How do you cover a protein surface where aromatic rings and methionines lie right beside acidic side chains? Oily groups favor burial, while charged ones need water or a polar partner. That was the problem posed by our target, a DUF4178 domain-containing protein from Deinococcus.

The target sequence: MGPYDFDLILRGGEPPFTGKVLEQLMGLEYRFGDHVTFPDQVFALVEGQWWRMMIDGPMLYLQHWDQAPEACEIPEEDMFWLLRDLGEELSLRGETLTGWSYGERNHVPSLSLNFQNGRQVTFLSIDGDGWSSLEVTRWEISHLK

The starting minibinder, 88 residues long: SEEEEVARFVELLERVAEKVEDPDIKEIAKETIDLAKLRGLPGTLKEGKRIAREIEADIEADPGDEDLYEALELIEEAIEIAYEAGRR

The predicted pose of the binder on its target:
């Protein structure tokens, strides 16, 4: 562990996602020059309310957001944030959330959304490479016995 | 204030870029400065950590370069500013 390793800190409120429908999932995908990454910010629309998810080292943001995400650009610096409809790309619009979680996967900070259909979407912050990535996993939720 | 914290963070990153000769570090520092000006300090902590690791690698390759140790101190202060801002 380096001198800059801090404990994970969740910033924001407790989103009431359990049992609620994911209305939209939007990513702001960062582009710098010819470099294109996965979104560095992800926004979930649940019960008409936006929630921003962002990972910045040990700071994991999962917070109420007042507005829909918007594309942004600084063309003189060759920096662009492009909107991606992750809800459509991943076929998750209209699916029911069962919860969310945060933590680390192989020492990489993560935020996850869990769905009633057994899918999980995890956003990873890969330190040293500078930008977030998106990982989609699946598991089967056993019937309670 | 938030504006004062961003200005100090940017000043520290500018000094890092001045102290190091490594063009990769200079590029990351410039990108980080632009991000801080656009979005404030959220999102800059991981970039600061990346810069620090690259400086440490350069120190390992040239342990007698005093400018690299000074640059490391500067980026450590910038990281502290970003961390404290995020904790608030």
């Amino acid at each position: 562990m380096g001198p800059y390793d801090f404990d994970l800190i969740l910033r924001g409120g407790e989103p009431p996602f359990t049992g609620k429908v994911l209305e939209q999932l939007m990513g702001l995908e960062y582009r710098f020059g010819d470099h294109v990454t996965f979104p560095d910010q992800v926004f979930a629309l649940v019960e008409g309310q936006w929630w921003r998810m962002m990972i910045d080292g040990p700071m994991l943001y999962l917070q109420h957001w007042d507005q829909a995400p918007e594309a942004c650009e600084i063309p003189e610096e060759d920096m662009f944030w492009l909107l991606r409809d992750l809800g459509e790309e991943l076929s998750l619009r209209g699916e029911t959330l069962t919860g969310w979680s945060y933590g680390e996967r192989n020492h990489v900070p993560s935020l996850s959304l869990n769905f009633q259909n057994g899918r999980q979407v995890t956003f990873l912050s890969i330190d040293g490479d500078g930008w977030s990535s998106l990982e989609v996993t699946r598991w089967e939720i056993s019937h309670l016995k | 204030s938030e504006e004062e914290e961003v200005a100090r963070f940017v000043e520290l990153l500018e000094r890092v870029a001045e102290k190091v000769e490594d063009p990769d570090i200079k590029e990351i520092a410039k990108e980080t400065i632009d991000l801080a000006k656009l979005r404030g300090l959220p999102g800059t902590l991981k970039e600061g950590k990346r810069i620090a690791r690259e400086i440490e690698a350069d120190i390992e390759a040239d342990p007698g370069d005093e400018d690299l140790y000074e640059a490391l101190e500067l980026i450590e202060e910038a990281i502290e500013i970003a961390y404290e801002a995020g904790r608030r």

Nobody measured binding here; every structure and outcome came from a computational prediction. Each variant was built on, and compared with, the best design so far, which I'll call the working design. Mutations always refer to the binder.

## Variant 1: Y83->S

The way I see it, Y83->S was a predicted loss for binding. On helix 4, the tyrosine had rested against target F6, I9, P58 and M59. With serine, the binder could not be placed reliably, presumably because a small polar group cannot cover that oily patch.

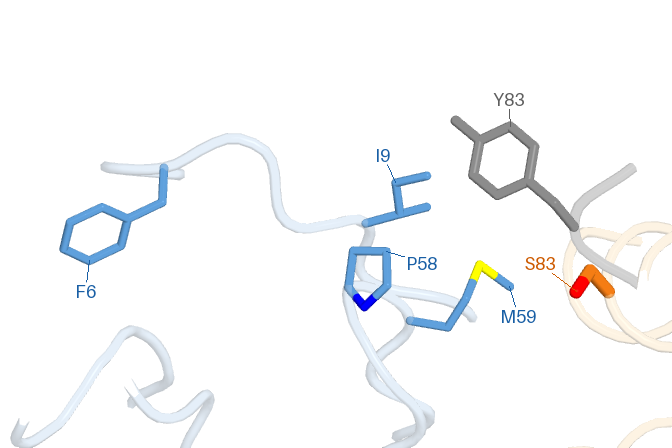
Y83->S near target F6, I9, P58 and M59, with the old side chain gray, the new one orange and target residues blue. In every panel, a dashed line is a polar contact in that particular model; the text counts only contacts that most of the models share.

## Variant 2: K46->E

What K46->E did to modelled binding was leave it about as it was, so lysine stayed. This helix 3 position kept its backbone hydrogen bond to target D56. Glutamate added a bond to the backbone of target G57 but sat near the like-charged D127, so gains and costs may have cancelled.

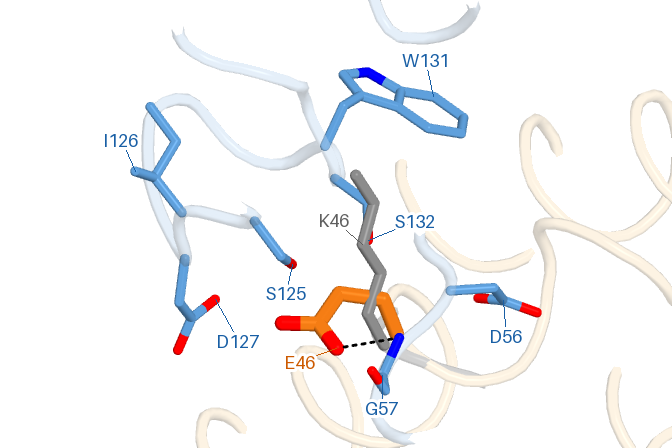
K46->E with target D56, G57, D127 and S132.

## Variant 3: K46->I + R87->Q

K46->I + R87->Q went down as a computed regression from the working design. Binder K46 had hydrogen-bonded to target D56 and S132, while R87, on helix 4, had touched target I9 and made a backbone bond to R11. No trustworthy complex emerged, and I can't divide the blame.

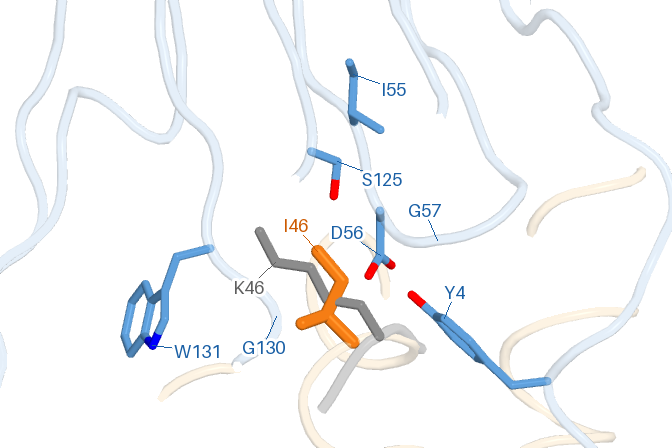
K46->I with target D56, G130 and W131.

## Variant 4: R39->F + L45->K

The binder bearing R39->F + L45->K was predicted to engage the target less tightly than the working design. On helix 2, R39 had leaned on target W81; on helix 3, L45 had met target P58 and M59. A charge in that nonpolar spot could be costly, but the placement was uncertain and neither mutation was tested alone.

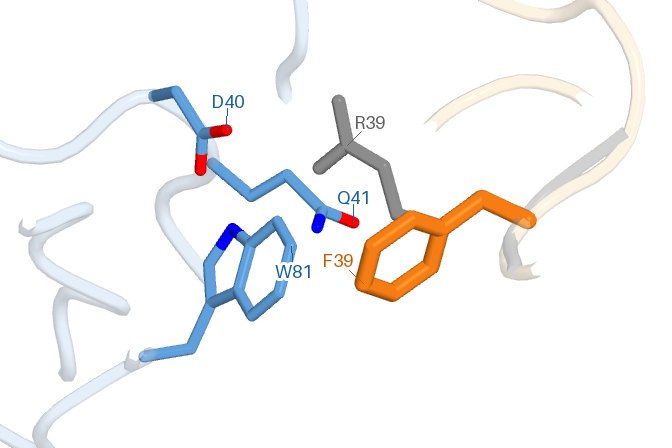
R39->F laid onto the earlier design's pose, near target D40, Q41 and W81.

## Variant 5: R88->D

The prediction for R88->D: essentially unaltered binding. The binder's last residue hydrogen-bonded to target R11 through the backbone both before and after, which probably explains why reversing its charge mattered so little. The working design kept arginine.

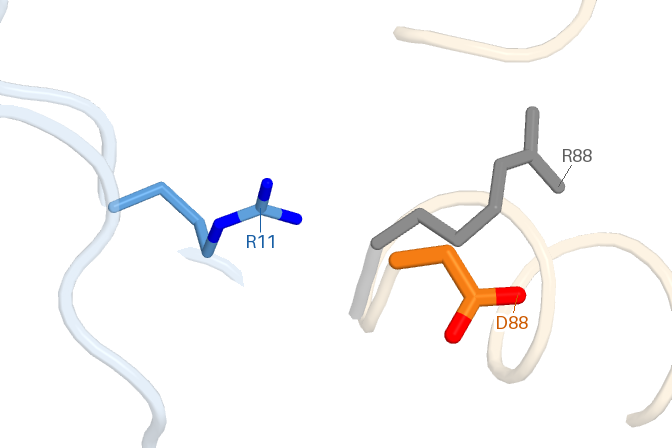
R88->D beside target R11.

## Variant 6: G43->R

Following G43->R, predicted binding was reduced. This loop glycine had made a backbone hydrogen bond to target D56, as had the next three binder residues. Arginine left no dependable pose; I suspect such a close backbone approach allowed little room for a side chain.

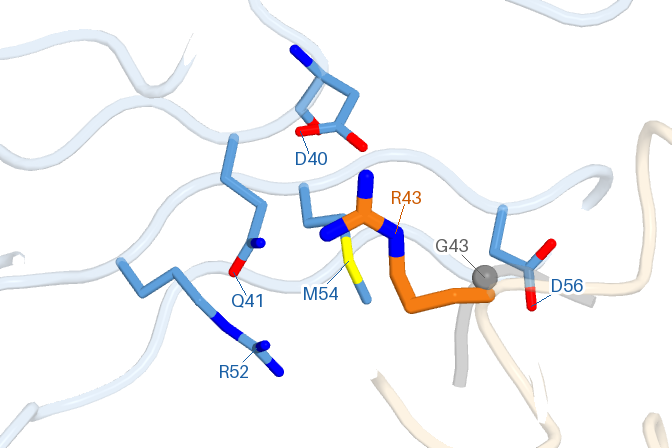
G43->R laid onto the earlier design's pose, near target R52, M54 and D56.

## Variant 7: R39->H + R87->F

As I read it, R39->H + R87->F was a loss for modelled binding. Rings replaced the flexible arginines that had lain against target W81 and I9, respectively. The resulting complex was too uncertain to tell us why it suffered.

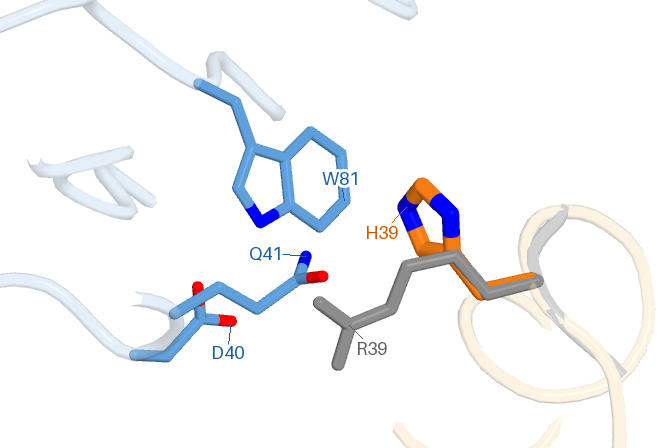
R39->H laid onto the earlier design's pose, near target D40, Q41 and W81.

## Variant 8: D34->V

What D34->V did to predicted binding was strengthen it. On helix 2, aspartate had touched target E77 and M79, putting two negative charges together. Valine kept both contacts, likely relieving the repulsion and suiting the methionine better. Although binder K30 lost its salt bridge to target E77, V34 entered the working design.

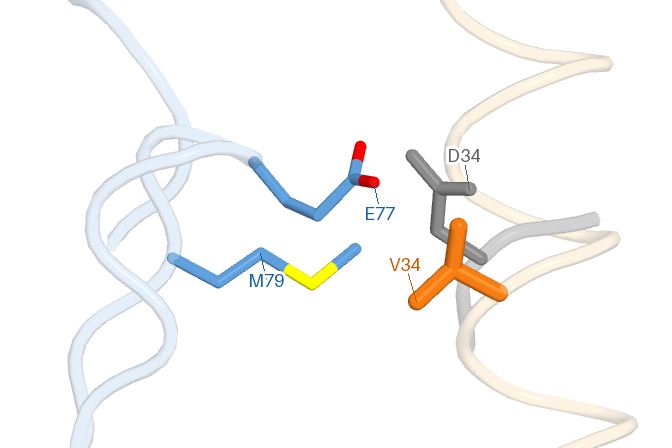
D34->V with target E77 and M79.

## Variant 9: V34->L + K46->Y

V34->L + K46->Y registered as a computed regression from the working design. Leucine still touched target E77 and M79, and tyrosine added hydrogen bonds to target D129 and the I126 backbone. Binder E31 lost touch with target M79, but these contacts don't clearly explain the decline.

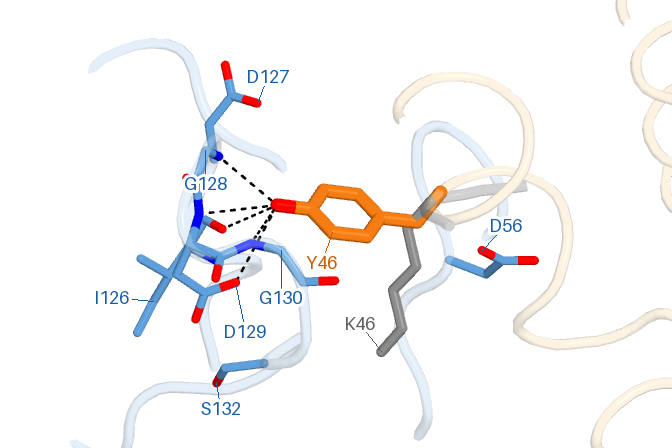
K46->Y with target D56, I126 and D129.

## Variant 10: E31->I + I79->L

The binder bearing E31->I + I79->L was expected to hold the target far less tightly than the working design. On helix 2, E31 had hydrogen-bonded to target Y30; on helix 4, I79 had met target Y4 and F6. Losing the bond or reshaping the packing could have mattered, but no reliable structure settled it.

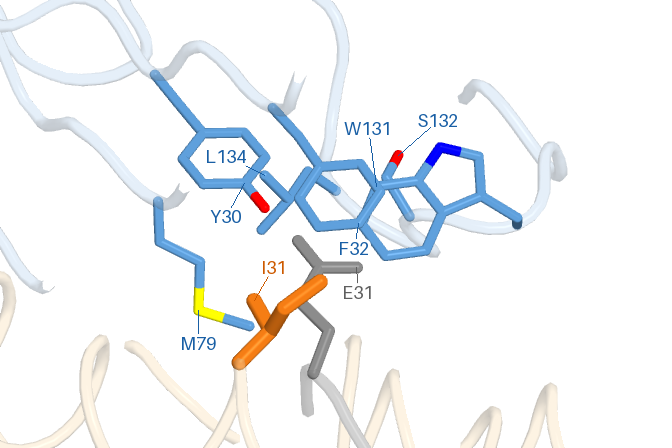
E31->I with target Y30, F32 and M79.

## Variant 11: G43->H + R87->I

The prediction for G43->H + R87->I: severely impaired binding. Histidine put a ring where glycine had approached target D56, and isoleucine shortened the side chain that had reached target I9. Either might explain why the binder found no convincing position.

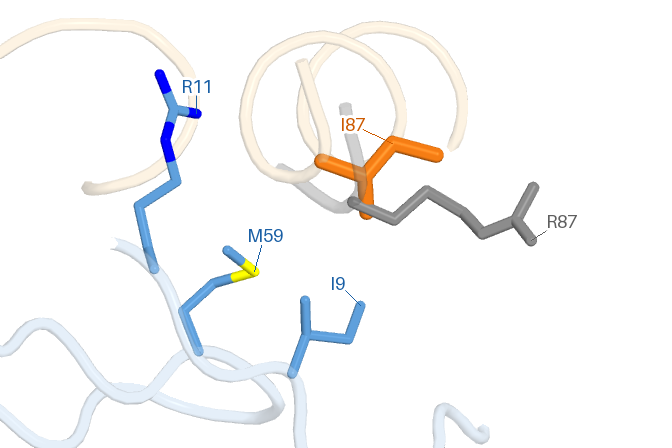
R87->I with target I9, R11 and M59.

## Variant 12: R87->Y

Following R87->Y, computed binding was sharply reduced, and the docking became uncertain. Here the position changed alone. Although its hydrogen bond to target R11 involved the backbone, the side chain evidently mattered, perhaps through the fit of arginine's long stem against target I9.

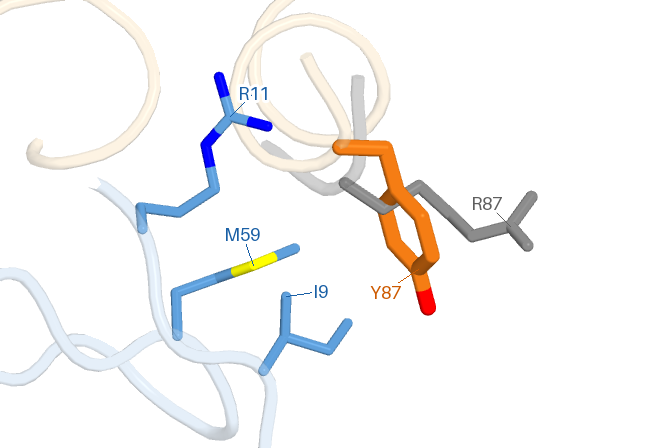
R87->Y with target I9, R11 and M59.

## Variant 13: E27->T + G43->R

To my eye, E27->T + G43->R was a large predicted loss for binding. E27, on helix 2, had rested on target F32, and no credible arrangement remained to inspect. Arginine at binder position 43 had already hurt alone, making it my likelier suspect.

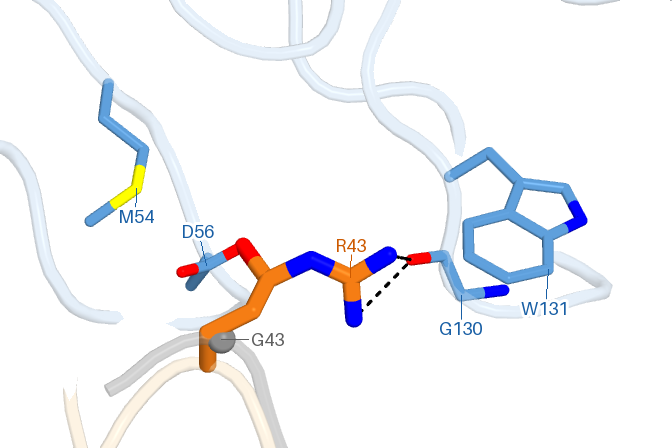
G43->R with target M54, D56, G130 and W131.

## Variant 14: E47->F + K49->L

What E47->F + K49->L did to modelled binding was strengthen it greatly. On helix 3, E47 had lacked a steady partner, whereas phenylalanine reached target G130; leucine kept lysine's contact with target Y4. Binder R50 also met target D129, while binder R53 lost its salt bridge to target D127.

Swapping two charges for nonpolar groups plausibly made this face easier to bury. I can't credit either mutation separately, and both were carried forward.

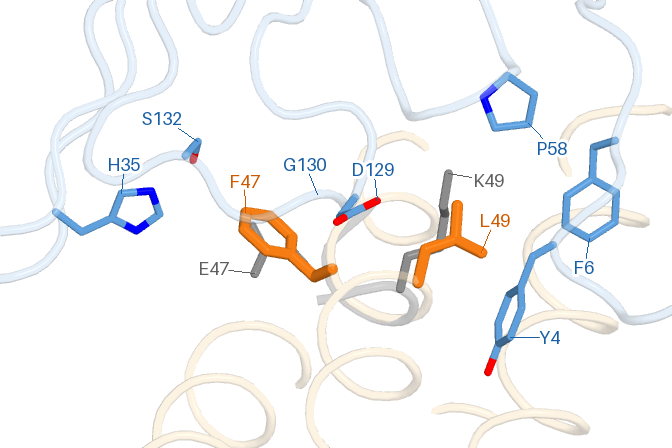
E47->F + K49->L with target Y4, D129 and G130.

## Variant 15: G43->A + L45->Q

G43->A + L45->Q went down as a steep computed regression from the working design. Both positions had made backbone bonds to target D56, and leucine had covered target P58. With no secure pose, I can only suggest crowding by the added methyl, or a polar amide poorly matched to proline.

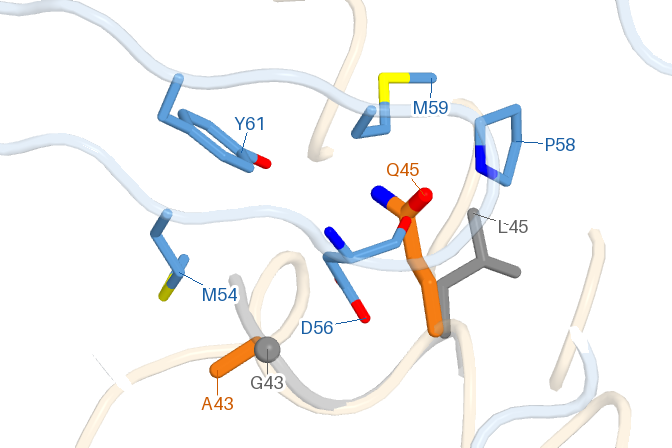
G43->A + L45->Q laid onto the earlier design's pose, near target D56, P58 and M59.

## Variant 16: L49->R + R53->H

The binder bearing L49->R + R53->H was predicted to engage the target less tightly than the working design. On helix 3, R49 stayed against target Y4 and gained a salt bridge to D127. Binder position 53 traded its bridge to target D129 for contacts with Y4 and G128. The new ion pair apparently did not repay the combined costs.

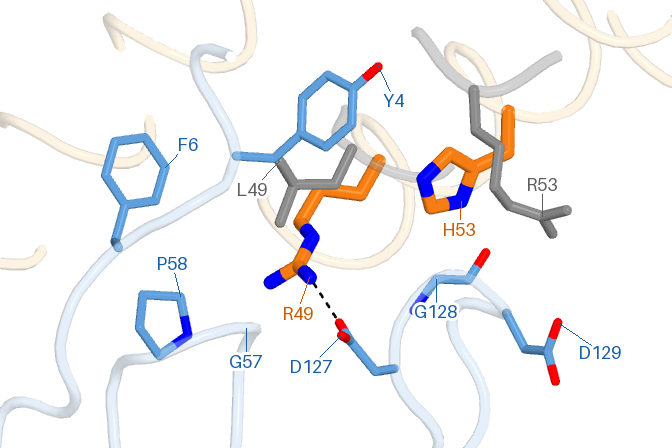
L49->R + R53->H with target Y4, D127, G128 and D129.

## Variant 17: E31->F + R88->D

The prediction for E31->F + R88->D: improved binding, and both were kept. Binder position 31 gave up hydrogen bonds to target Y30 and H35, but its new ring nestled among Y30, F32, M79 and now W81. Binder E27 shifted from target F32 to bond with H35.

Binder D88 retained the backbone bond to target R11. Since that mutation had been neutral alone in the starting design, phenylalanine probably supplied the gain.

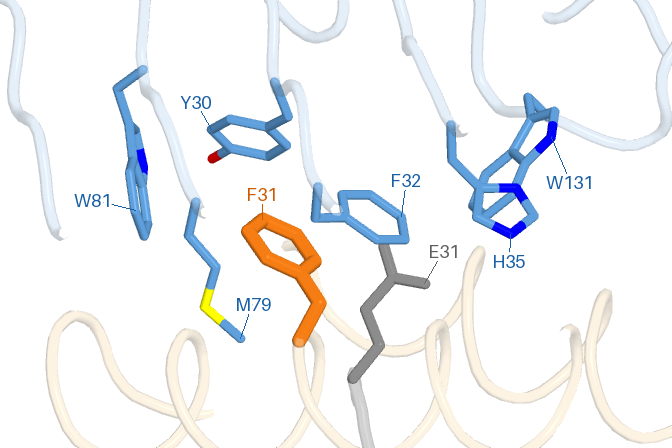
E31->F with target Y30, F32, H35, M79 and W81.

## What the target wanted

That last variant was the best overall, with predicted binding far better than the start and a confidently modelled interface. It carried E31->F + D34->V + E47->F + K49->L + R88->D.

The final sequence: SEEEEVARFVELLERVAEKVEDPDIKEIAKFTIVLAKLRGLPGTLKFGLRIAREIEADIEADPGDEDLYEALELIEEAIEIAYEAGRD

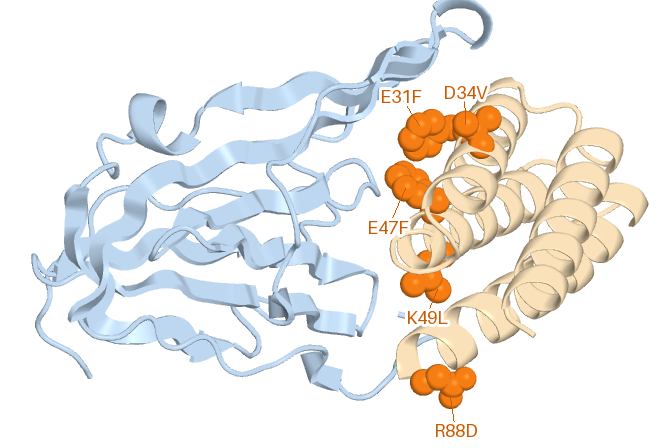
The final complex, with the target pale blue, the binder pale orange and side chains that differ from the start as orange spheres.

The predictions favored nonpolar packing around a set of backbone hydrogen bonds. On binder helix 2, that meant aromatic F31 in the target's aromatic cluster, and small, uncharged V34 against target M79. On helix 3, it meant F47 against target Y30, T37 and W131, together with L49 on target Y4.

They also favored keeping binder G43 and L45 at target D56, the ring of binder Y83 over target F6, P58 and M59, and binder R87 beside target I9 and R11, although L45 was only changed in pairs. Binder positions 46 and 88 tolerated charge reversal with their backbone bonds intact.

So, going by these predictions, I would avoid an acid at binder position 34, bulk at 43, a polar side chain at 45, a small polar one at 83, and replacing the arginine at 87.